Engineer: The target is Alba, a DNA/RNA-binding protein from Nitrososphaerota: MLNDETYEPQGHEQTEKSDESIVYIGNDPVMQSALEVLSILGNKKKITIKSKGNSIPNAVAVANIITEKMLNGNSKVEKINLDTDAAAGIGRMTSTIEIILLKI

The starting minibinder is: GKRITKMKRLAKDVVEVSFINDEGNTLIFIYDYKTEELTIKIGGMTIIVPFEPEEFDRAISEVLNN

Analyst: All structures and outcomes here are computed, not measured.

Engineer: Binder L27, on strand 3, rests against the target's helical L35 and L38. Does L27I push affinity up or down?

Analyst: Neither direction, the prediction suggests, so the start remains the incumbent, our best so far. Isoleucine keeps target L38 and exchanges L35 for S39, apparently an even trade.

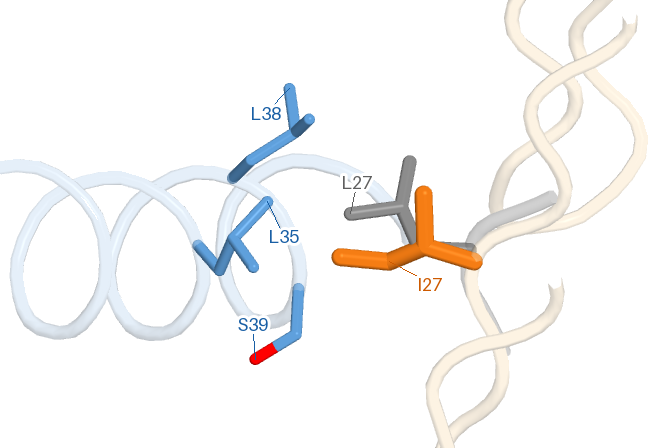
L27I is shown by target L35, L38 and S39, with the old side chain gray, the new one orange and target residues blue. The close-ups each come from a single predicted structure, whose polar contacts are dashed; the text goes by what most predictions agree on, which may be fewer bonds.

Engineer: Rank L27V, replacing that same leucine, against the incumbent: which binds more strongly?

Analyst: The variant is predicted to be far stronger and becomes the incumbent. Valine meets target L38 and S39, binder F19 gains target E36 and S39, and binder R3 moves its salt bridge from target E36 to D28. Isoleucine has the same partners as valine, so valine's smaller size may let the sheet settle better.

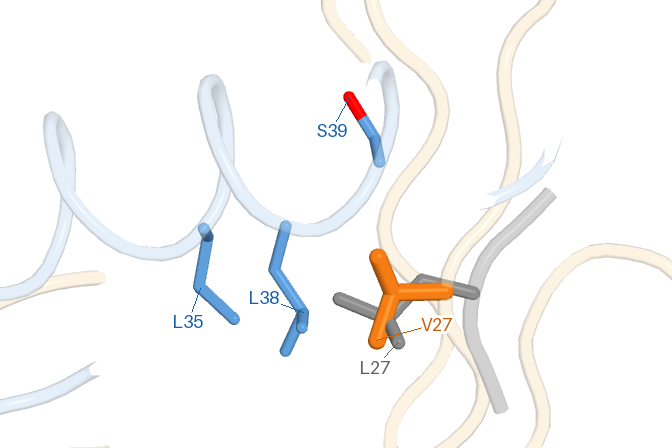
L27V is shown by target L35, L38 and S39.

Engineer: Binder F19, on strand 2, now lies against target L35, E36 and S39. Could F19V weaken the interaction?

Analyst: Yes, a large loss is predicted, so F19 stays. The variant has no reliable placement on the target; perhaps valine alone cannot replace the ring's broad surface.

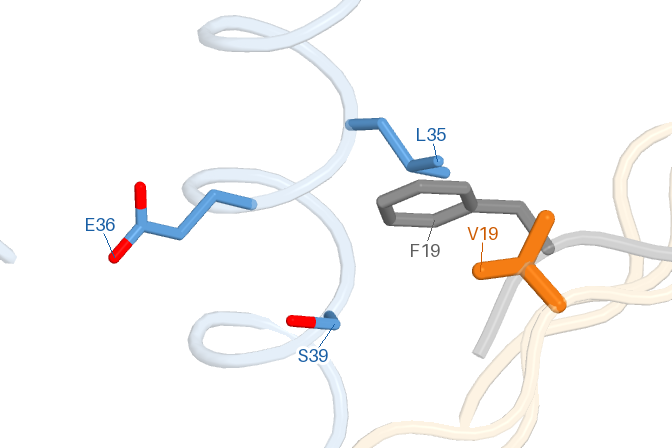
F19V appears with target L35, E36 and S39.

Engineer: Is F19L, replacing the same ring, harmful or helpful?

Analyst: Very harmful, by prediction, and it is dropped. No dependable binding arrangement emerges, which suggests that hydrophobicity alone is insufficient here.

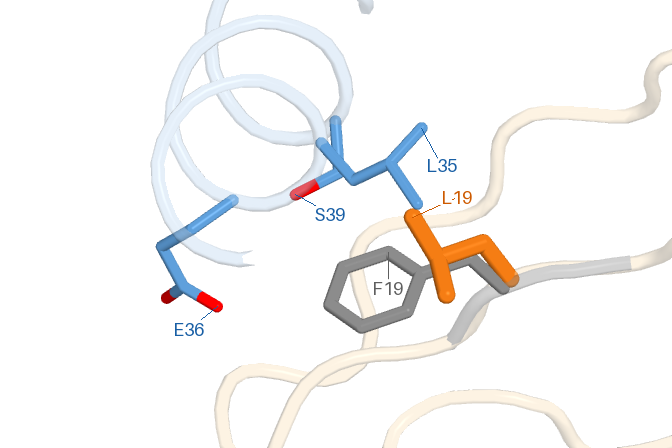
F19L is overlaid on the earlier pose by target L35, E36 and S39.

Engineer: The binder's own L38, on strand 4, grazes target M70. Its helix residue E62 contacts target P29 and hydrogen-bonds to the M31 backbone. Judge L38W with E62W: does binding drop?

Analyst: Yes, predicted binding drops sharply, and neither is kept. The complex is too uncertain to read. Two bulky rings may be hard to accommodate, but this step cannot separate their effects.

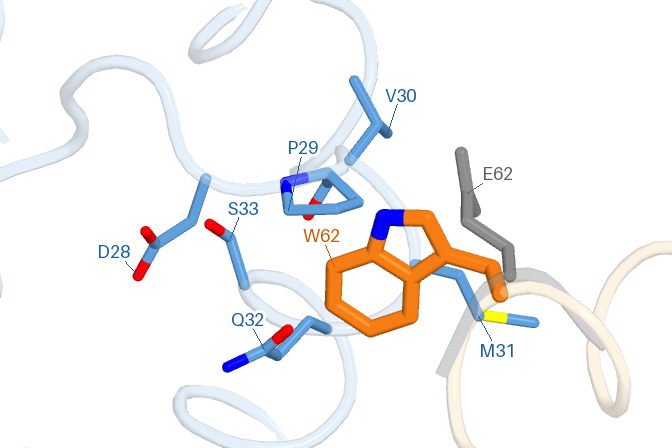
E62W is overlaid on the earlier pose near target P29, M31 and Q32.

Engineer: Binder N21, on strand 2, hydrogen-bonds to target E36 and S39. Does N21Y impair binding?

Analyst: Yes, modelled binding is severely impaired, so N21 stays. There is no trustworthy structure, but tyrosine is plausibly too large for a spot where a small amide makes polar contacts.

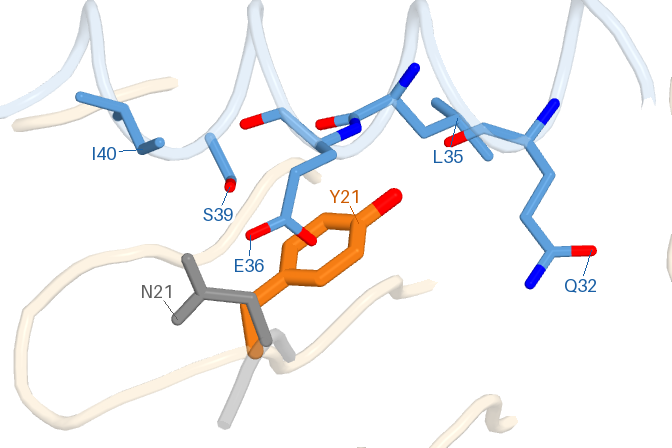
N21Y is overlaid on the earlier pose near target E36 and S39.

Engineer: Binder F19 covers target L35, E36 and S39, while A59, on the binder's helix, touches target M31. Do F19A and A59F together push affinity up or down?

Analyst: Neither way in the prediction, so the incumbent stands. Alanine retains only target L35, while the new phenylalanine reaches target M31 and M70. That added packing may offset the lost ring, although neither substitution is seen alone.

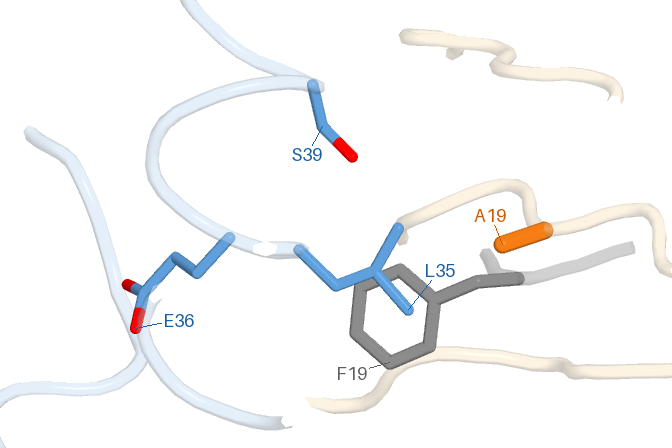
F19A is shown by target L35, E36 and S39.

Engineer: Binder I42, on strand 4, sits against target L38, G42 and L71. Which binds more strongly, I42L or the incumbent?

Analyst: The incumbent is predicted to, and it stays. Leucine keeps those partners and adds target L41, so the contacts do not explain the loss. Isoleucine's branching near the backbone may suit this strand better.

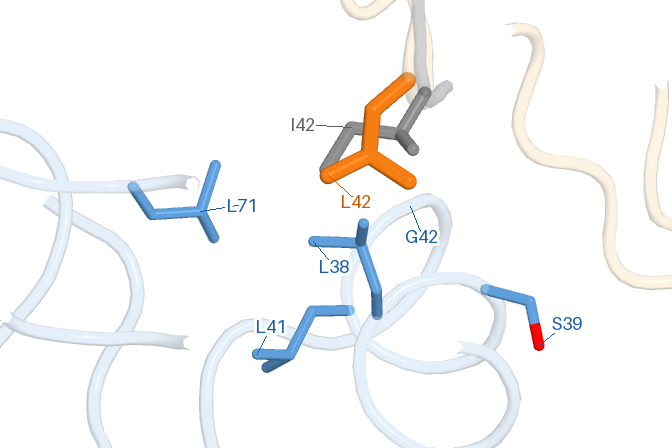
I42L appears with target L38, L41, G42 and L71.

Engineer: On binder strand 3, T26 skims target S39, and F29 contacts target L35, L38 and M70. Could T26K with F29L weaken the interaction?

Analyst: Unlikely; the pair is expected to strengthen it, and both join the incumbent. Lysine still only skims target S39. Leucine keeps target L35 and M70, while binder I40 takes up target L38. Repacking may help, but neither substitution can be credited alone.

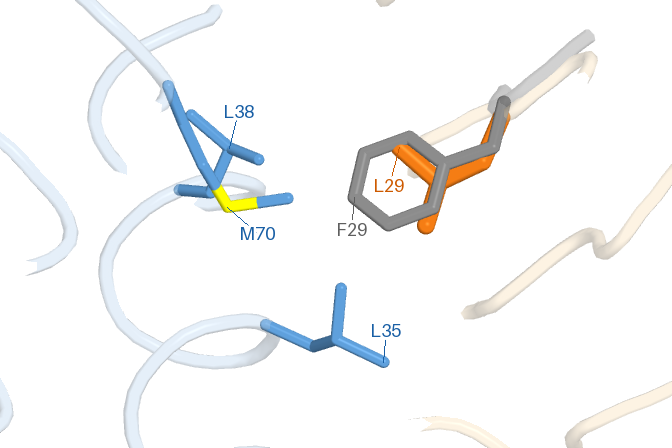
F29L is shown by target L35, L38 and M70.

Engineer: Binder E62 now only brushes target P29, V30 and M31. Is E62F harmful or helpful?

Analyst: Very harmful, as computed, so E62 stays. The ring lies against target P29, M31 and Q32, but binder F19 and N21 both lose target E36. Accommodating it may shift the binder unfavorably.

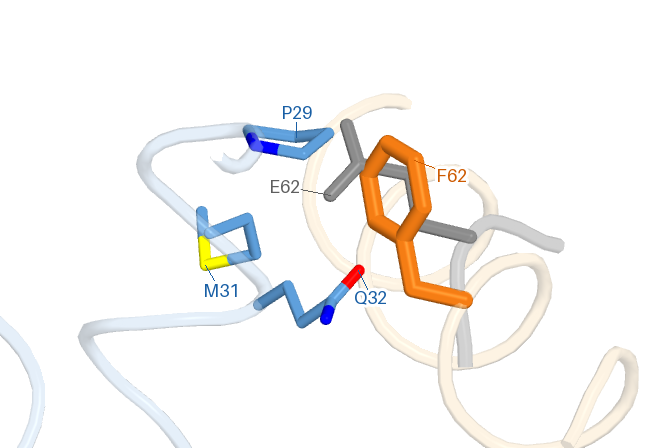
E62F appears by target P29, M31 and Q32, with the old binder overlaid on the new pose.

Engineer: Binder F19 still meets target L35, E36 and S39. The binder's terminal N66 touches target P29 and hydrogen-bonds to Q32. Judge F19L with N66Q: does binding drop?

Analyst: Yes, predicted binding falls steeply, and the pair is discarded. Leucine holds only target L35, glutamine holds only target Q32, and binder N21 loses target E36. The earlier F19L step makes leucine the likelier cause.

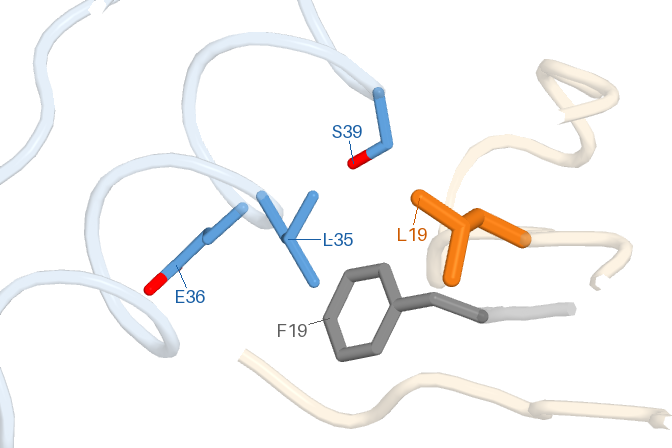
F19L appears with target L35, E36 and S39.

Engineer: Binder K26 makes only glancing contact with target S39. Does K26P impair binding?

Analyst: Yes, severe impairment is predicted, so lysine stays. No credible complex emerges. Proline lacks a backbone amide hydrogen and probably disrupts strand 3, which carries binder V27 and L29.

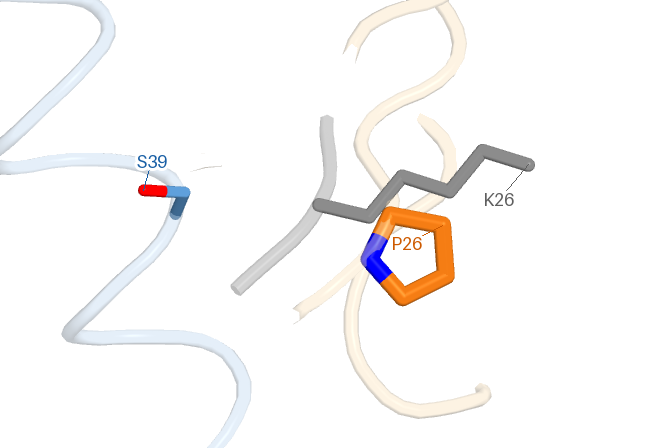
K26P is shown by target S39.

Engineer: Back to binder N66, with its contacts to target P29 and Q32. Does N66Q alone push affinity up or down?

Analyst: Neither direction, as modelled, and the incumbent stands. Glutamine keeps only target P29, so the hydrogen bond to Q32 seems dispensable. This also points to F19L as the cause of the paired loss.

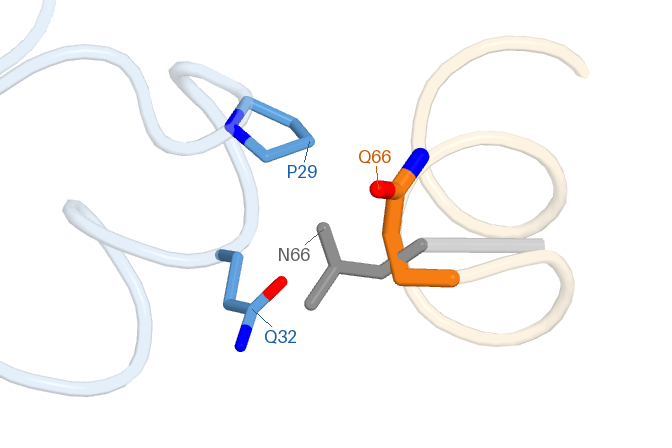
N66Q appears with target P29 and Q32.

Engineer: Binder I42 still nestles against target L38, G42 and L71. How does I42K rank against the incumbent?

Analyst: The incumbent is predicted to bind far more strongly and is retained. The variant cannot be placed with any certainty, perhaps because burying a charge among leucines is costly.

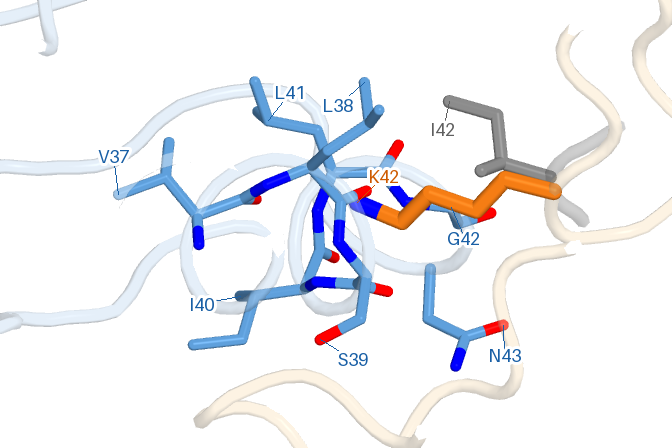
I42K is overlaid on the earlier pose near target L38, L41 and G42.

Engineer: Binder I47, on strand 5, touches N74 in a target loop, and binder E62 brushes target P29, V30 and M31. Could I47H with E62S weaken the interaction?

Analyst: Yes, it is expected to be much weaker, so neither carries forward. Histidine adds target L71 and a hydrogen bond to N74, while serine makes only faint contacts. These changes do not explain the loss, and either substitution could be responsible.

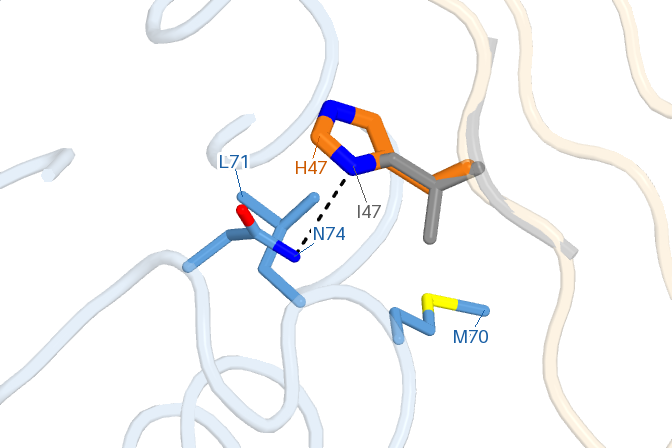
I47H is shown by target M70, L71 and N74.

Engineer: Binder N21 now touches and hydrogen-bonds to target E36. Is N21D harmful or helpful?

Analyst: Very harmful in the prediction, so asparagine stays. No reliable arrangement is found. Aspartate is similar in size, but loses the amide's hydrogen-bond donor and probably repels the negatively charged target E36.

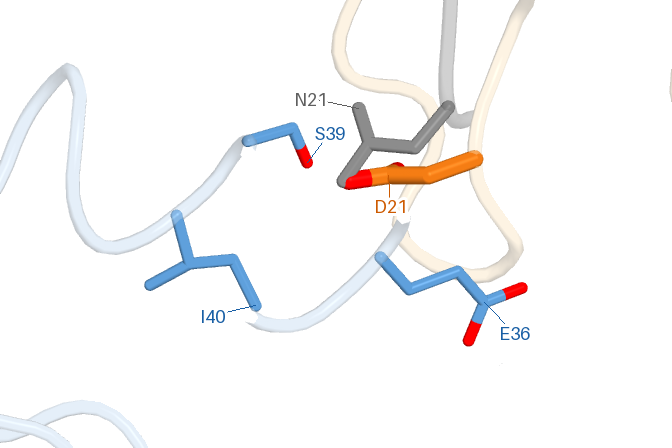
N21D appears with target E36, S39 and I40.

Engineer: Binder K2, on strand 1, has no lasting contact with the target. Judge K2I: does binding drop?

Analyst: No, predicted binding climbs, making this the incumbent. Isoleucine meets target L35, and its backbone hydrogen-bonds to target E36. Binder N21 regains target S39 and binder F51 gains target M31 and M70, though binder F19 loses target E36 and S39. Extra nonpolar cover for target L35 is a plausible reason.

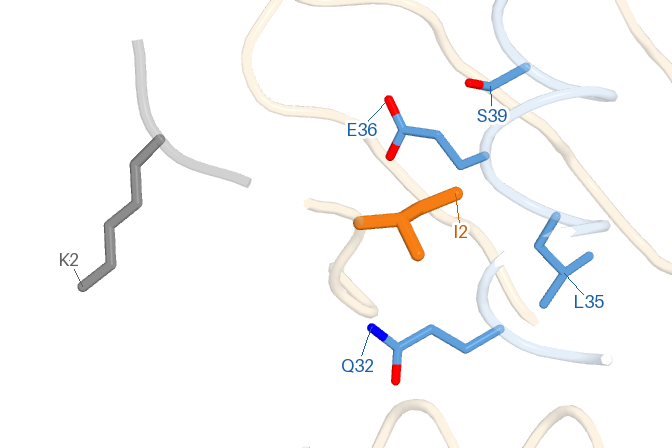
K2I appears by target L35 and E36, with the old binder overlaid on the new pose.

Engineer: R58, on the binder's helix, leans on target M31. Does R58L impair binding?

Analyst: No; computed binding is about the same, and the incumbent stands. Leucine also touches target M31, suggesting that this contact needs no charge.

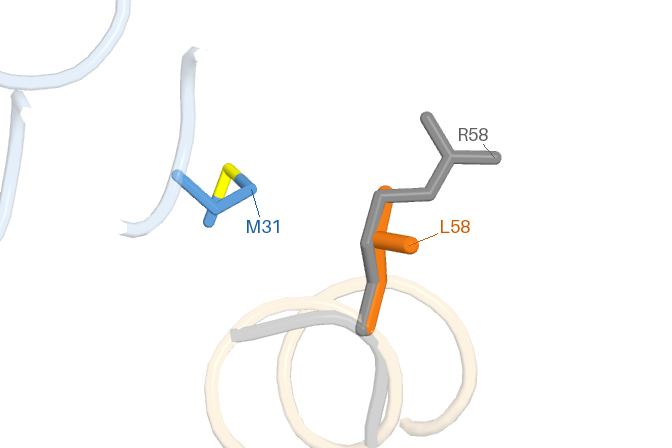
R58L is shown by target M31.

Engineer: Which design is best overall?

Analyst: The one carrying K2I, T26K, L27V and F29L, predicted to bind far better than the start: GIRITKMKRLAKDVVEVSFINDEGNKVILIYDYKTEELTIKIGGMTIIVPFEPEEFDRAISEVLNN

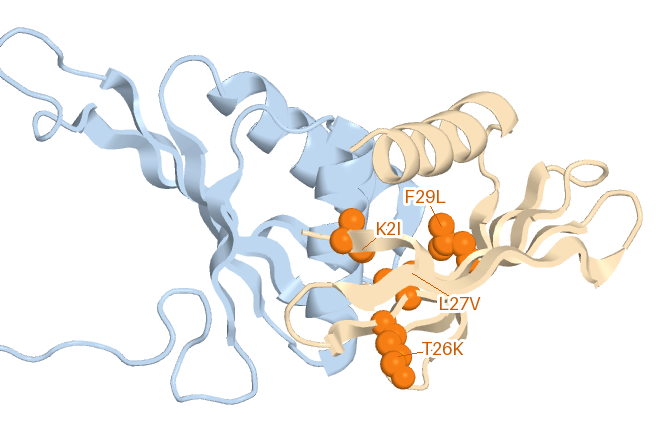
The whole final complex shows the target in pale blue and the binder in pale orange, with side chains that differ from the start as orange spheres.

Engineer: What does this target want from a binder?

Analyst: The predictions favor closely fitted nonpolar side chains over the target's helical M31, L35, L38 and M70. On the binder, that means isoleucine at 2 and 42 and the smaller valine at 27, supported by I40 and F51. Phenylalanine is preferred at 19, where its removal is tolerated only as F19A paired with A59F. For polar contacts, they favor a small neutral amide at binder 21, facing target E36 and S39. Binder E55 also forms a salt bridge with target K69, though no step tests it.

On the binder, the predictions argue against tyrosine or aspartate at 21, leucine or lysine at 42, valine or leucine at 19, proline at 26 and a bulky aromatic ring at 62.